# A nanobody against a HIT domain protein

The starting design was a nanobody modelled against a HIT domain-containing protein from the Microgenomates group, resting on it with all three CDR loops and part of the framework.

Target sequence: MESCVFCKIAAGSLPAEKVYEDDEMIVIPDKNPAAAIHLLFISKSHGEEFHSVDPGKLARMLGKVREKIAELKMAYRVAMNGMGATLVSNHLHIHLLEKVSADRPV

Starting nanobody: QVQLQESGGGLVQAGGSLRLSCAASGTTSSIYATGWYRQAPGKERELVAGISRTGVTGYADSVKSRFTISRDNAKNTVYLQMNSLKPEDTAVYYCAAFGAGTIFRLYWGQGTQVTVSS

Co-folded model of the target and the binder:
Amino acid sequence: MESCVFCKIAAGSLPAEKVYEDDEMIVIPDKNPAAAIHLLFISKSHGEEFHSVDPGKLARMLGKVREKIAELKMAYRVAMNGMGATLVSNHLHIHLLEKVSADRPV
Amino acid sequence: QVQLQESGGGLVQAGGSLRLSCAASGTTSSIYATGWYRQAPGKERELVAGISRTGVTGYADSVKSRFTISRDNAKNTVYLQMNSLKPEDTAVYYCAAFGAGTIFRLYWGQGTQVTVSS
């Protein structure tokens, strides 16, 4: 909680450039982007993972990702990194990136 | 708040080169990425190149290796160097700035025509 950067951003105690905000999520540009356009869709609740989050909330977060894809008119990748693959564990976040490369493995 | 001015379009023969410029003014500190879009007659507008605030670039497959996006932070200007131009590159090219803040904003320039003759 106190040490989680996404909790601090959601609470307003750490400044972030918010692209969108509602009661359940915030959307910010990644500070260290991996693509020309790289957005993070961040749950406002700590302690959630992809496998444990309420399915209805996950659907609403993915709905917002879909809206932004339609707005940006770009080739894209959507990614979610779980425990062991993310620097911020126990805090659900979804990446939306401009397409990085078609020749990259997934 | 953010205003974008494109320049550098025109008529060029196939195989030629053009350099587009996008000068930004206003509250530019909120821009986290800049992109070049193009729209050919009868086609949807498409992103062809983008550059992040930290210099990470990306390109559509159709322009990869021929176009280069770059930025001059001192001038608040983003460039699109277009080499080996083909008639299918003919389009209106739009600069777009991806803004953050209290309200999401995608800022657009007025567009600059690029025509590639065979």
């Amino acid at each position: 909680m106190e040490s989680c950067v996404f909790c601090k951003i959601a609470a307003g105690s750490l400044p972030a450039e918010k692209v969108y905000e509602d009661d359940e999520m915030i959307v910010i540009p990644d500070k260290n982007p991996a693509a020309a356009i790289h957005l993070l869709f961040i749950s406002k609740s700590h302690g959630e993972e992809f496998h444990s989050v309420d399915p209805g909330k996950l659907a609403r977060m993915l709905g917002k990702v879909r809206e932004k894809i339609a707005e940006l008119k770009m080739a894209y990748r959507v990614a979610m990194n779980g425990m062991g693959a993310t620097l911020v564990s126990n805090h659900l976040h979804i990446h939306l990136l401009e397409k990085v490369s078609a020749d990259r493995p997934v | 708040q953010v205003q974008l001015q494109e320049s550098g379009g025109g008529l060029v023969q196939a195989g030629g080169s053009l350099r587009l410029s996008c000068a930004a003014s206003g509250t530019t500190s909120s821009i986290y990425a800049t992109g070049w879009y193009r729209q050919a007659p009868g086609k949807e507008r498409e992103l062809v190149a983008g550059i992040s605030r930290t210099g990470v670039t990306g390109y559509a497959d159709s322009v990869k290796s021929r176009f280069t996006i770059s930025r001059d932070n001192a001038k608040n200007t983003v460039y699109l160097q277009m080499n080996s131009l083909k008639p299918e590159d003919t389009a209106v090219y739009y600069c777009a700035a991806f803004g953050a803040g209290t309200i999401f904003r995608l800022y657009w320039g007025q567009g600059t025509q690029v025509t590639v003759s065979s």

Residues are numbered sequentially along each chain, without an antibody scheme. The binder's Tyr32, Phe98 and Phe104 covered a hydrophobic target surface formed by Val19, Pro29, Ile37, Leu39 and Leu72. CDR2 lay along the target loop from Pro33 to Ala36, and binder Arg53 and Asp61 formed salt bridges with target Glu17 and Lys99, respectively. Binder Tyr37, Leu47 and Gly101 hydrogen-bonded to the target backbone.

Structures and outcomes alike came from comparing computed models, and nothing was measured. Each mutant was made from, and judged against, the best design so far, called the reference.

## CDR2 and the alanine-rich target loop

S52G removed a CDR2 serine side chain that rested against target Pro33 and Ala36. In this binder, the change sharply reduced predicted binding. No reliable placement emerged, perhaps because glycine left a gap or loosened the loop.

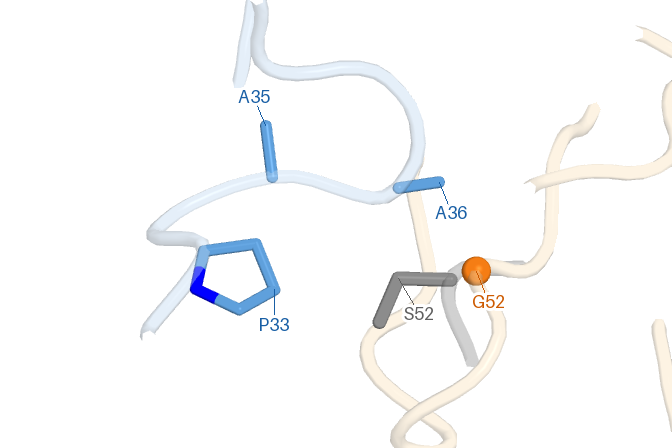
S52G beside target Pro33, Ala35 and Ala36, with the old side chain gray, the new one orange and target residues blue. Only one of the repeated predictions is pictured each time, with dashes for its possible hydrogen bonds; the text follows the consensus of the predictions, so the two can differ.

S52W+Y59N+F104Y replaced the same serine, a tyrosine that grazed target Glu98, and a phenylalanine lying on target Val19. Against the reference, this mutant was predicted to bind far more weakly. Its position was uncertain, and although tryptophan may have crowded the target loop, no single change could be blamed.

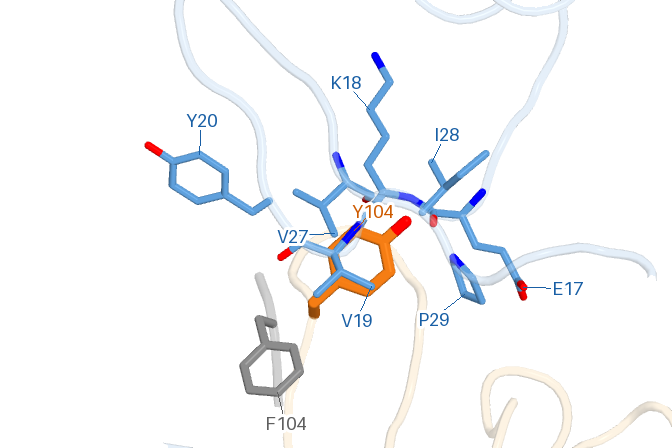
F104Y, overlaid on the reference pose, near target Lys18, Val19 and Tyr20.

S30A+G58L+Y59H altered three light contacts: binder Ser30 with target Glu17, Gly58 with target Ala36 and Glu98, and Tyr59 with that same glutamate. The mutant was expected to lose much of its affinity. No dependable complex was obtained, possibly because leucine needed more room than glycine had occupied.

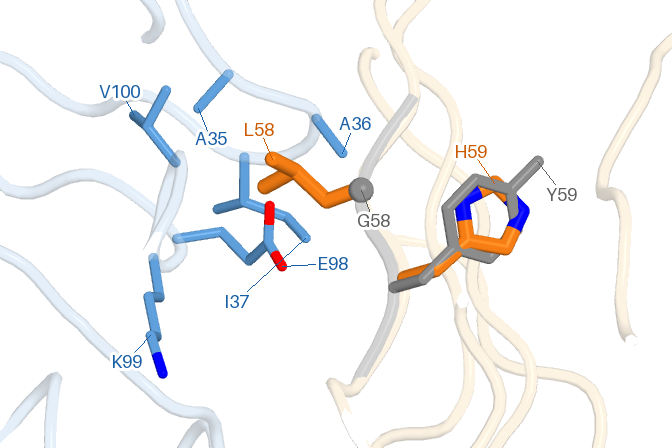
G58L+Y59H, overlaid on the reference pose, near target Ala36 and Glu98.

## The two glutamate edges

A100N changed a CDR3 alanine that leaned on target Glu17. With asparagine in the binder, computed affinity fell. Asn100 still met the glutamate, but neighboring Gly101 lost its backbone hydrogen bond to target Lys18, suggesting that the larger side chain had shifted the loop.

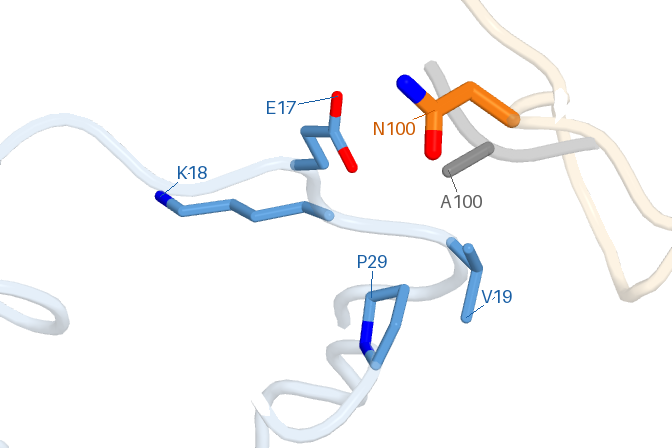
A100N beside target Glu17, Lys18 and Val19.

Y59S shortened the binder tyrosine that brushed target Glu98. In a word, the prediction was better, and this mutant became the reference. Ser59 touched the glutamate just as faintly, so its own contacts did not explain the gain.

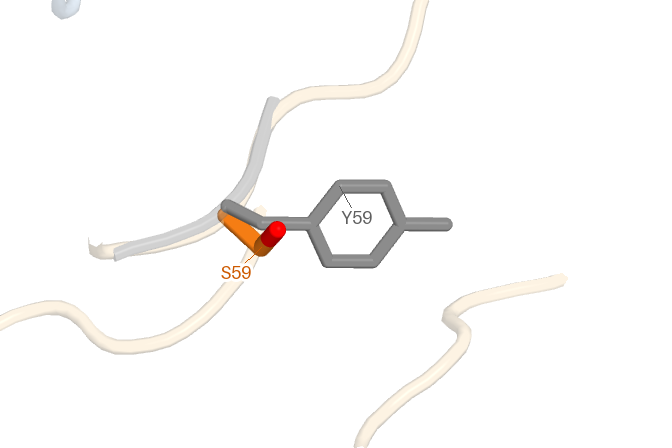
Y59S, with no target residue close enough to be drawn.

G50Y+V56E+G101R replaced a glycine skimming target Ala36, a valine against target Ala35, and the glycine bonded to target Lys18. Together, these changes greatly reduced modelled binding. The nanobody could not be placed reliably; bulk at either glycine, or charge beside a nonpolar loop, could have been responsible.

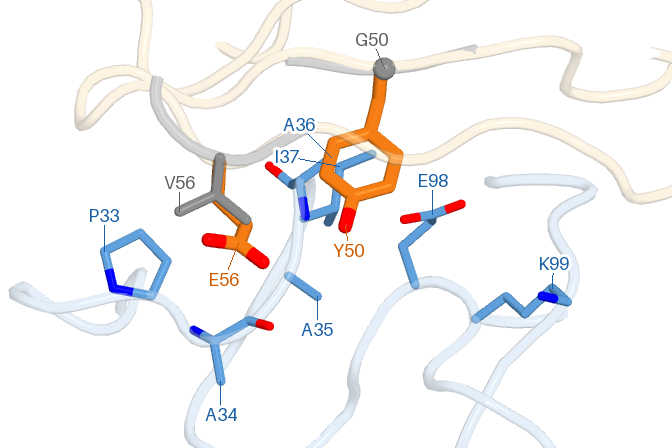
G50Y+V56E, overlaid on the reference pose, near target Ala35 and Ala36.

## The hydrophobic surface and its borders

G58Y+F104V changed the glycine near target Ala36 and Glu98 along with binder Phe104. In the current reference, that phenylalanine contacted target Val19, Glu71 and Leu72 and shared a backbone hydrogen bond with Val19. The mutant was predicted to bind far more weakly than the reference. No trustworthy pose was available to distinguish crowding by tyrosine from lost coverage by valine.

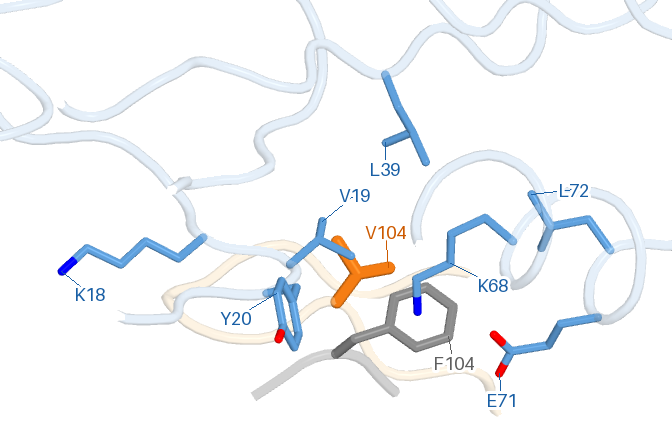
F104V, overlaid on the reference pose, near target Val19, Glu71 and Leu72.

S52T+G58W+F104D changed those two positions again, plus the serine against target Pro33 and Ala36. A large loss of affinity was predicted. The binding geometry was unresolved. Aspartate would be costly to bury beside valine and leucine, although either enlarged CDR2 residue might also have interfered.

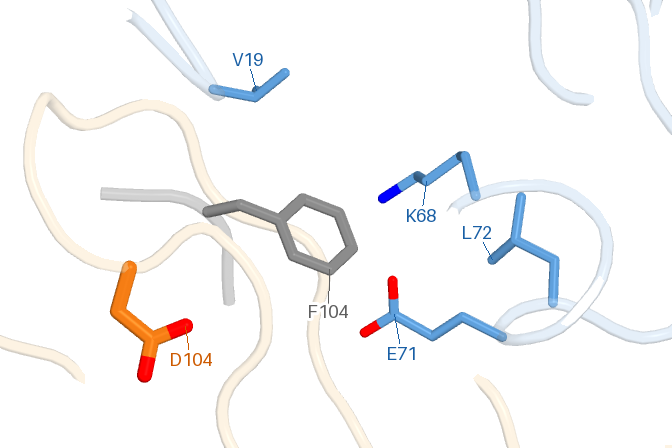
F104D among target Val19, Lys68, Glu71 and Leu72.

Y32W+T54G+F104L replaced the tyrosine on target Val19, Pro29 and Leu39, a threonine grazing target Lys31 and Pro33, and the phenylalanine spanning target Val19, Glu71 and Leu72. With these changes, computed affinity rose, and all three were carried forward.

Trp32 kept the tyrosine's partners and added target Ile37. Leu104 retained the backbone bond and the contacts with target Val19 and Leu72, exchanging Glu71 for Lys68. Gly54 made no steady contact, and binder Ser52 lost target Pro33. A better hydrophobic fit plausibly outweighed these losses, but the contributions were not separated.

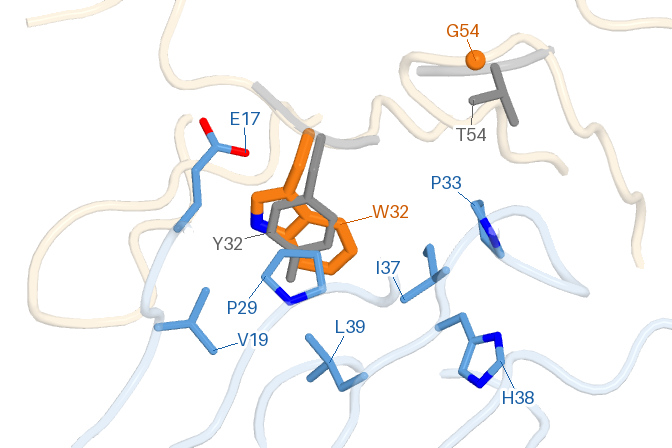
Y32W+T54G near target Val19, Pro29, Pro33, Ile37 and Leu39.

G58Y+S59L enlarged the glycine bordering target Ala36 and Glu98 and a serine that now had no steady partner. In this binder, the pair severely reduced predicted binding. No convincing complex emerged, consistent with limited space around binder position 58.

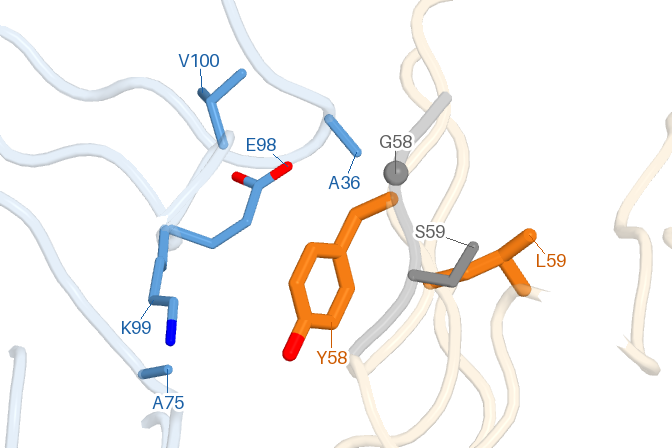
G58Y+S59L near target Ala36, Glu98 and Val100.

G54T+L106I restored threonine where glycine had no steady contact and replaced a leucine at the fringe of target Glu71 and Leu72. The mutant was predicted to bind more tightly than the reference and took its place.

Thr54 again brushed target Lys31 and Pro33, while Ile106 remained peripheral. Elsewhere, binder Ser52 regained target Pro33 and Leu104 gained target Glu71, although Trp32 lost target Val19. The benefit may therefore have come indirectly, through the seating of neighboring residues.

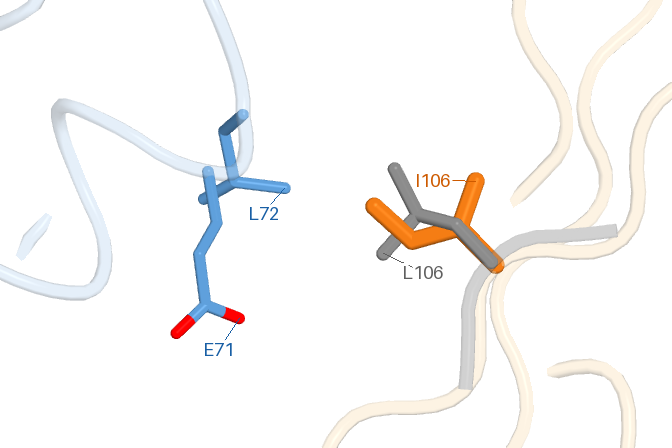
L106I beside target Glu71 and Leu72.

## Close packing along the target's loops and strands

S52T added just a methyl group to the serine lying against target Pro33 and Ala36. The mutant was expected to lose a great deal of affinity. It had no reliable pose. Since glycine had also fared badly, this site appeared to require serine's particular size or conformational preferences.

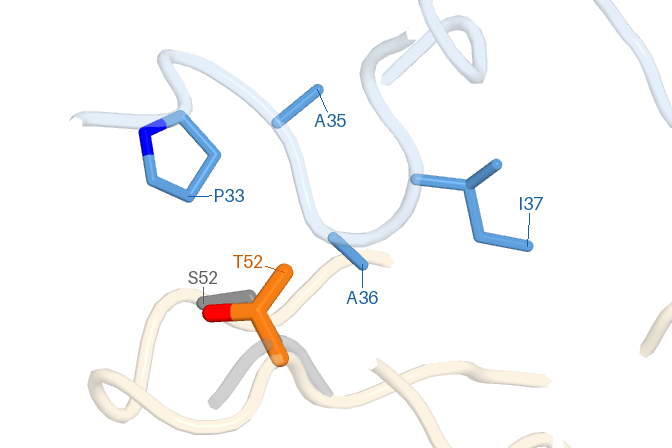
S52T, overlaid on the reference pose, near target Pro33 and Ala36.

A33V+G101I+L104K replaced an alanine lightly touching target Ala36 and Ile37, the glycine bonded to target Lys18, and the leucine between target Val19 and the helix bearing Lys68, Glu71 and Leu72. With all three introduced, computed affinity fell steeply. Placement was uncertain. Isoleucine might have distorted CDR3, valine might have crowded the interface, or lysine might have buried a charge.

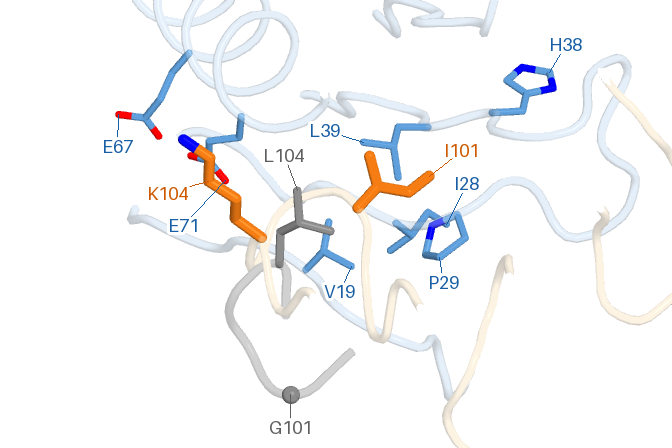
G101I+L104K, overlaid on the reference pose, near target Val19, Pro29 and Glu71.

I51F+L104I changed an isoleucine in marginal contact with target Ala36 and that same leucine. The predicted verdict was much worse. Phe51 gained no contacts, while Ile104 kept target Val19 and Lys68 but lost Glu71, Leu72 and the backbone hydrogen bond. Branching close to the backbone may have spoiled the fit, though Phe51 could also have disturbed CDR2.

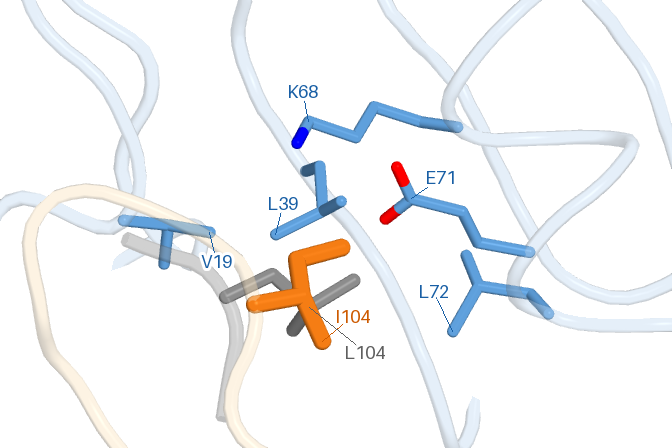
L104I among target Val19, Lys68, Glu71 and Leu72.

## Aromatic contacts and CDR3

W32F+A100D replaced the tryptophan covering target Pro29, Ile37 and Leu39 and the alanine against target Glu17. The pair greatly reduced modelled binding. Phe32 no longer reached target Ile37, Asp100 brought a negative charge close to Glu17, and binder Leu104 lost target Lys68 and Glu71. Reduced coverage and charge repulsion were both plausible causes.

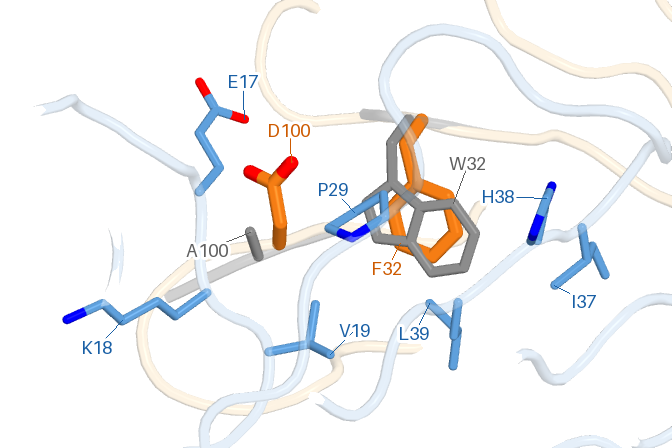
W32F+A100D near target Glu17, Pro29, Ile37 and Leu39.

G58F+G99R+L104Y changed the glycine near target Ala36 and Glu98, another grazing target Val19, and the leucine bridging Val19 and the helix. Compared with the reference, the mutant was predicted to bind far more weakly.

Phe58 met target Glu98 and Val100, and binder Val56 gained target Pro33, but Arg99 found no steady partner. Tyr104 kept only target Val19 and Glu71, without the backbone bond. In the framework, Tyr37 lost contact with target Lys73, while Leu47 lost its hydrogen bond to Lys73 and its contact with Glu98. The added bulk apparently bought local contacts at the cost of the overall fit.

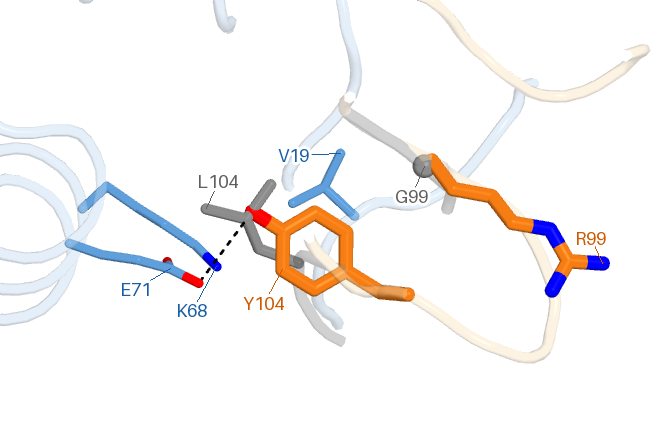
G99R+L104Y near target Val19, Lys68 and Glu71, with the reference overlaid on the mutant's pose.

F98A+A100M removed the ring lying on target Ile37 and Leu72 and lengthened the alanine beside target Glu17. The mutant was expected to lose affinity heavily. It could not be positioned with confidence. A hydrophobic cavity was a likely cause, although methionine may also have displaced CDR3.

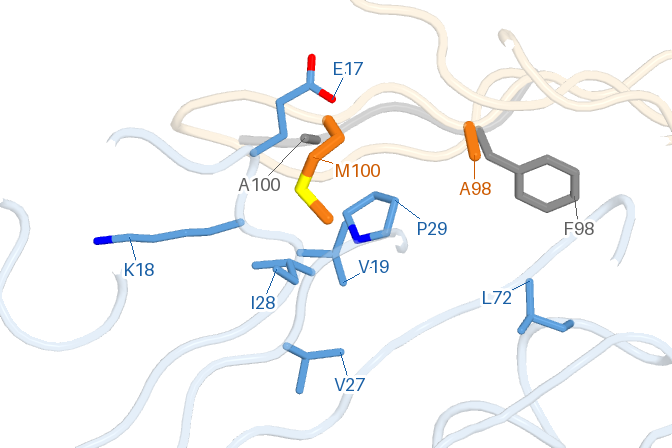
F98A+A100M, overlaid on the reference pose, near target Glu17, Val19 and Leu72.

## The interface as a whole

The best design was the reference established by G54T+L106I. It differed from the start by Y32W+Y59S+F104L+L106I, had a confidently modelled interface, and was predicted to bind far better.

Final nanobody: QVQLQESGGGLVQAGGSLRLSCAASGTTSSIWATGWYRQAPGKERELVAGISRTGVTGSADSVKSRFTISRDNAKNTVYLQMNSLKPEDTAVYYCAAFGAGTILRIYWGQGTQVTVSS

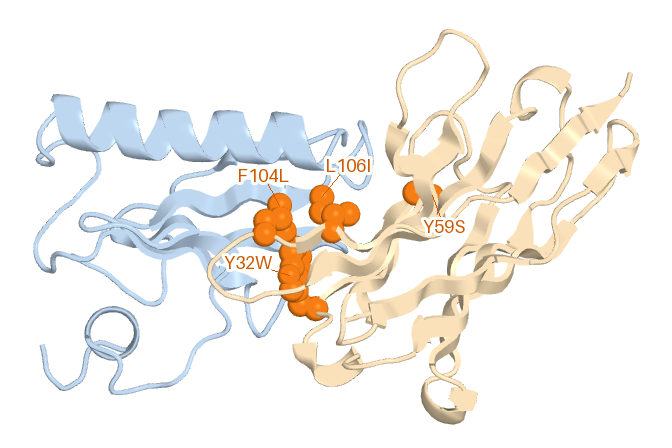
The final complex, with the target pale blue, the binder pale orange and side chains that differ from the start as orange spheres.

The predictions favored well-shaped hydrophobic coverage: binder Trp32 over target Pro29, Ile37 and Leu39, Phe98 over target Ile37 and Leu72, and Leu104 between target Val19 and the helix. Around this core, binder Tyr37, Leu47, Gly101 and Leu104 hydrogen-bonded to the target backbone, and Arg53 paired with target Glu17. Val56 supplied a nonpolar contact with target Ala35.

Single changes gave the clearest evidence, favoring small binder residues: serine at 52 over glycine or threonine, serine at 59 over tyrosine, and alanine at 100 over asparagine. Combined changes argued, less decisively, against bulk at binder glycines 50, 58, 99 and 101, against negative charge facing target Glu17, against removing the ring at 98, and against tyrosine, charged or beta-branched residues at 104. Overall, the models preferred binders that filled the hydrophobic surface while preserving the backbone hydrogen bonds around it.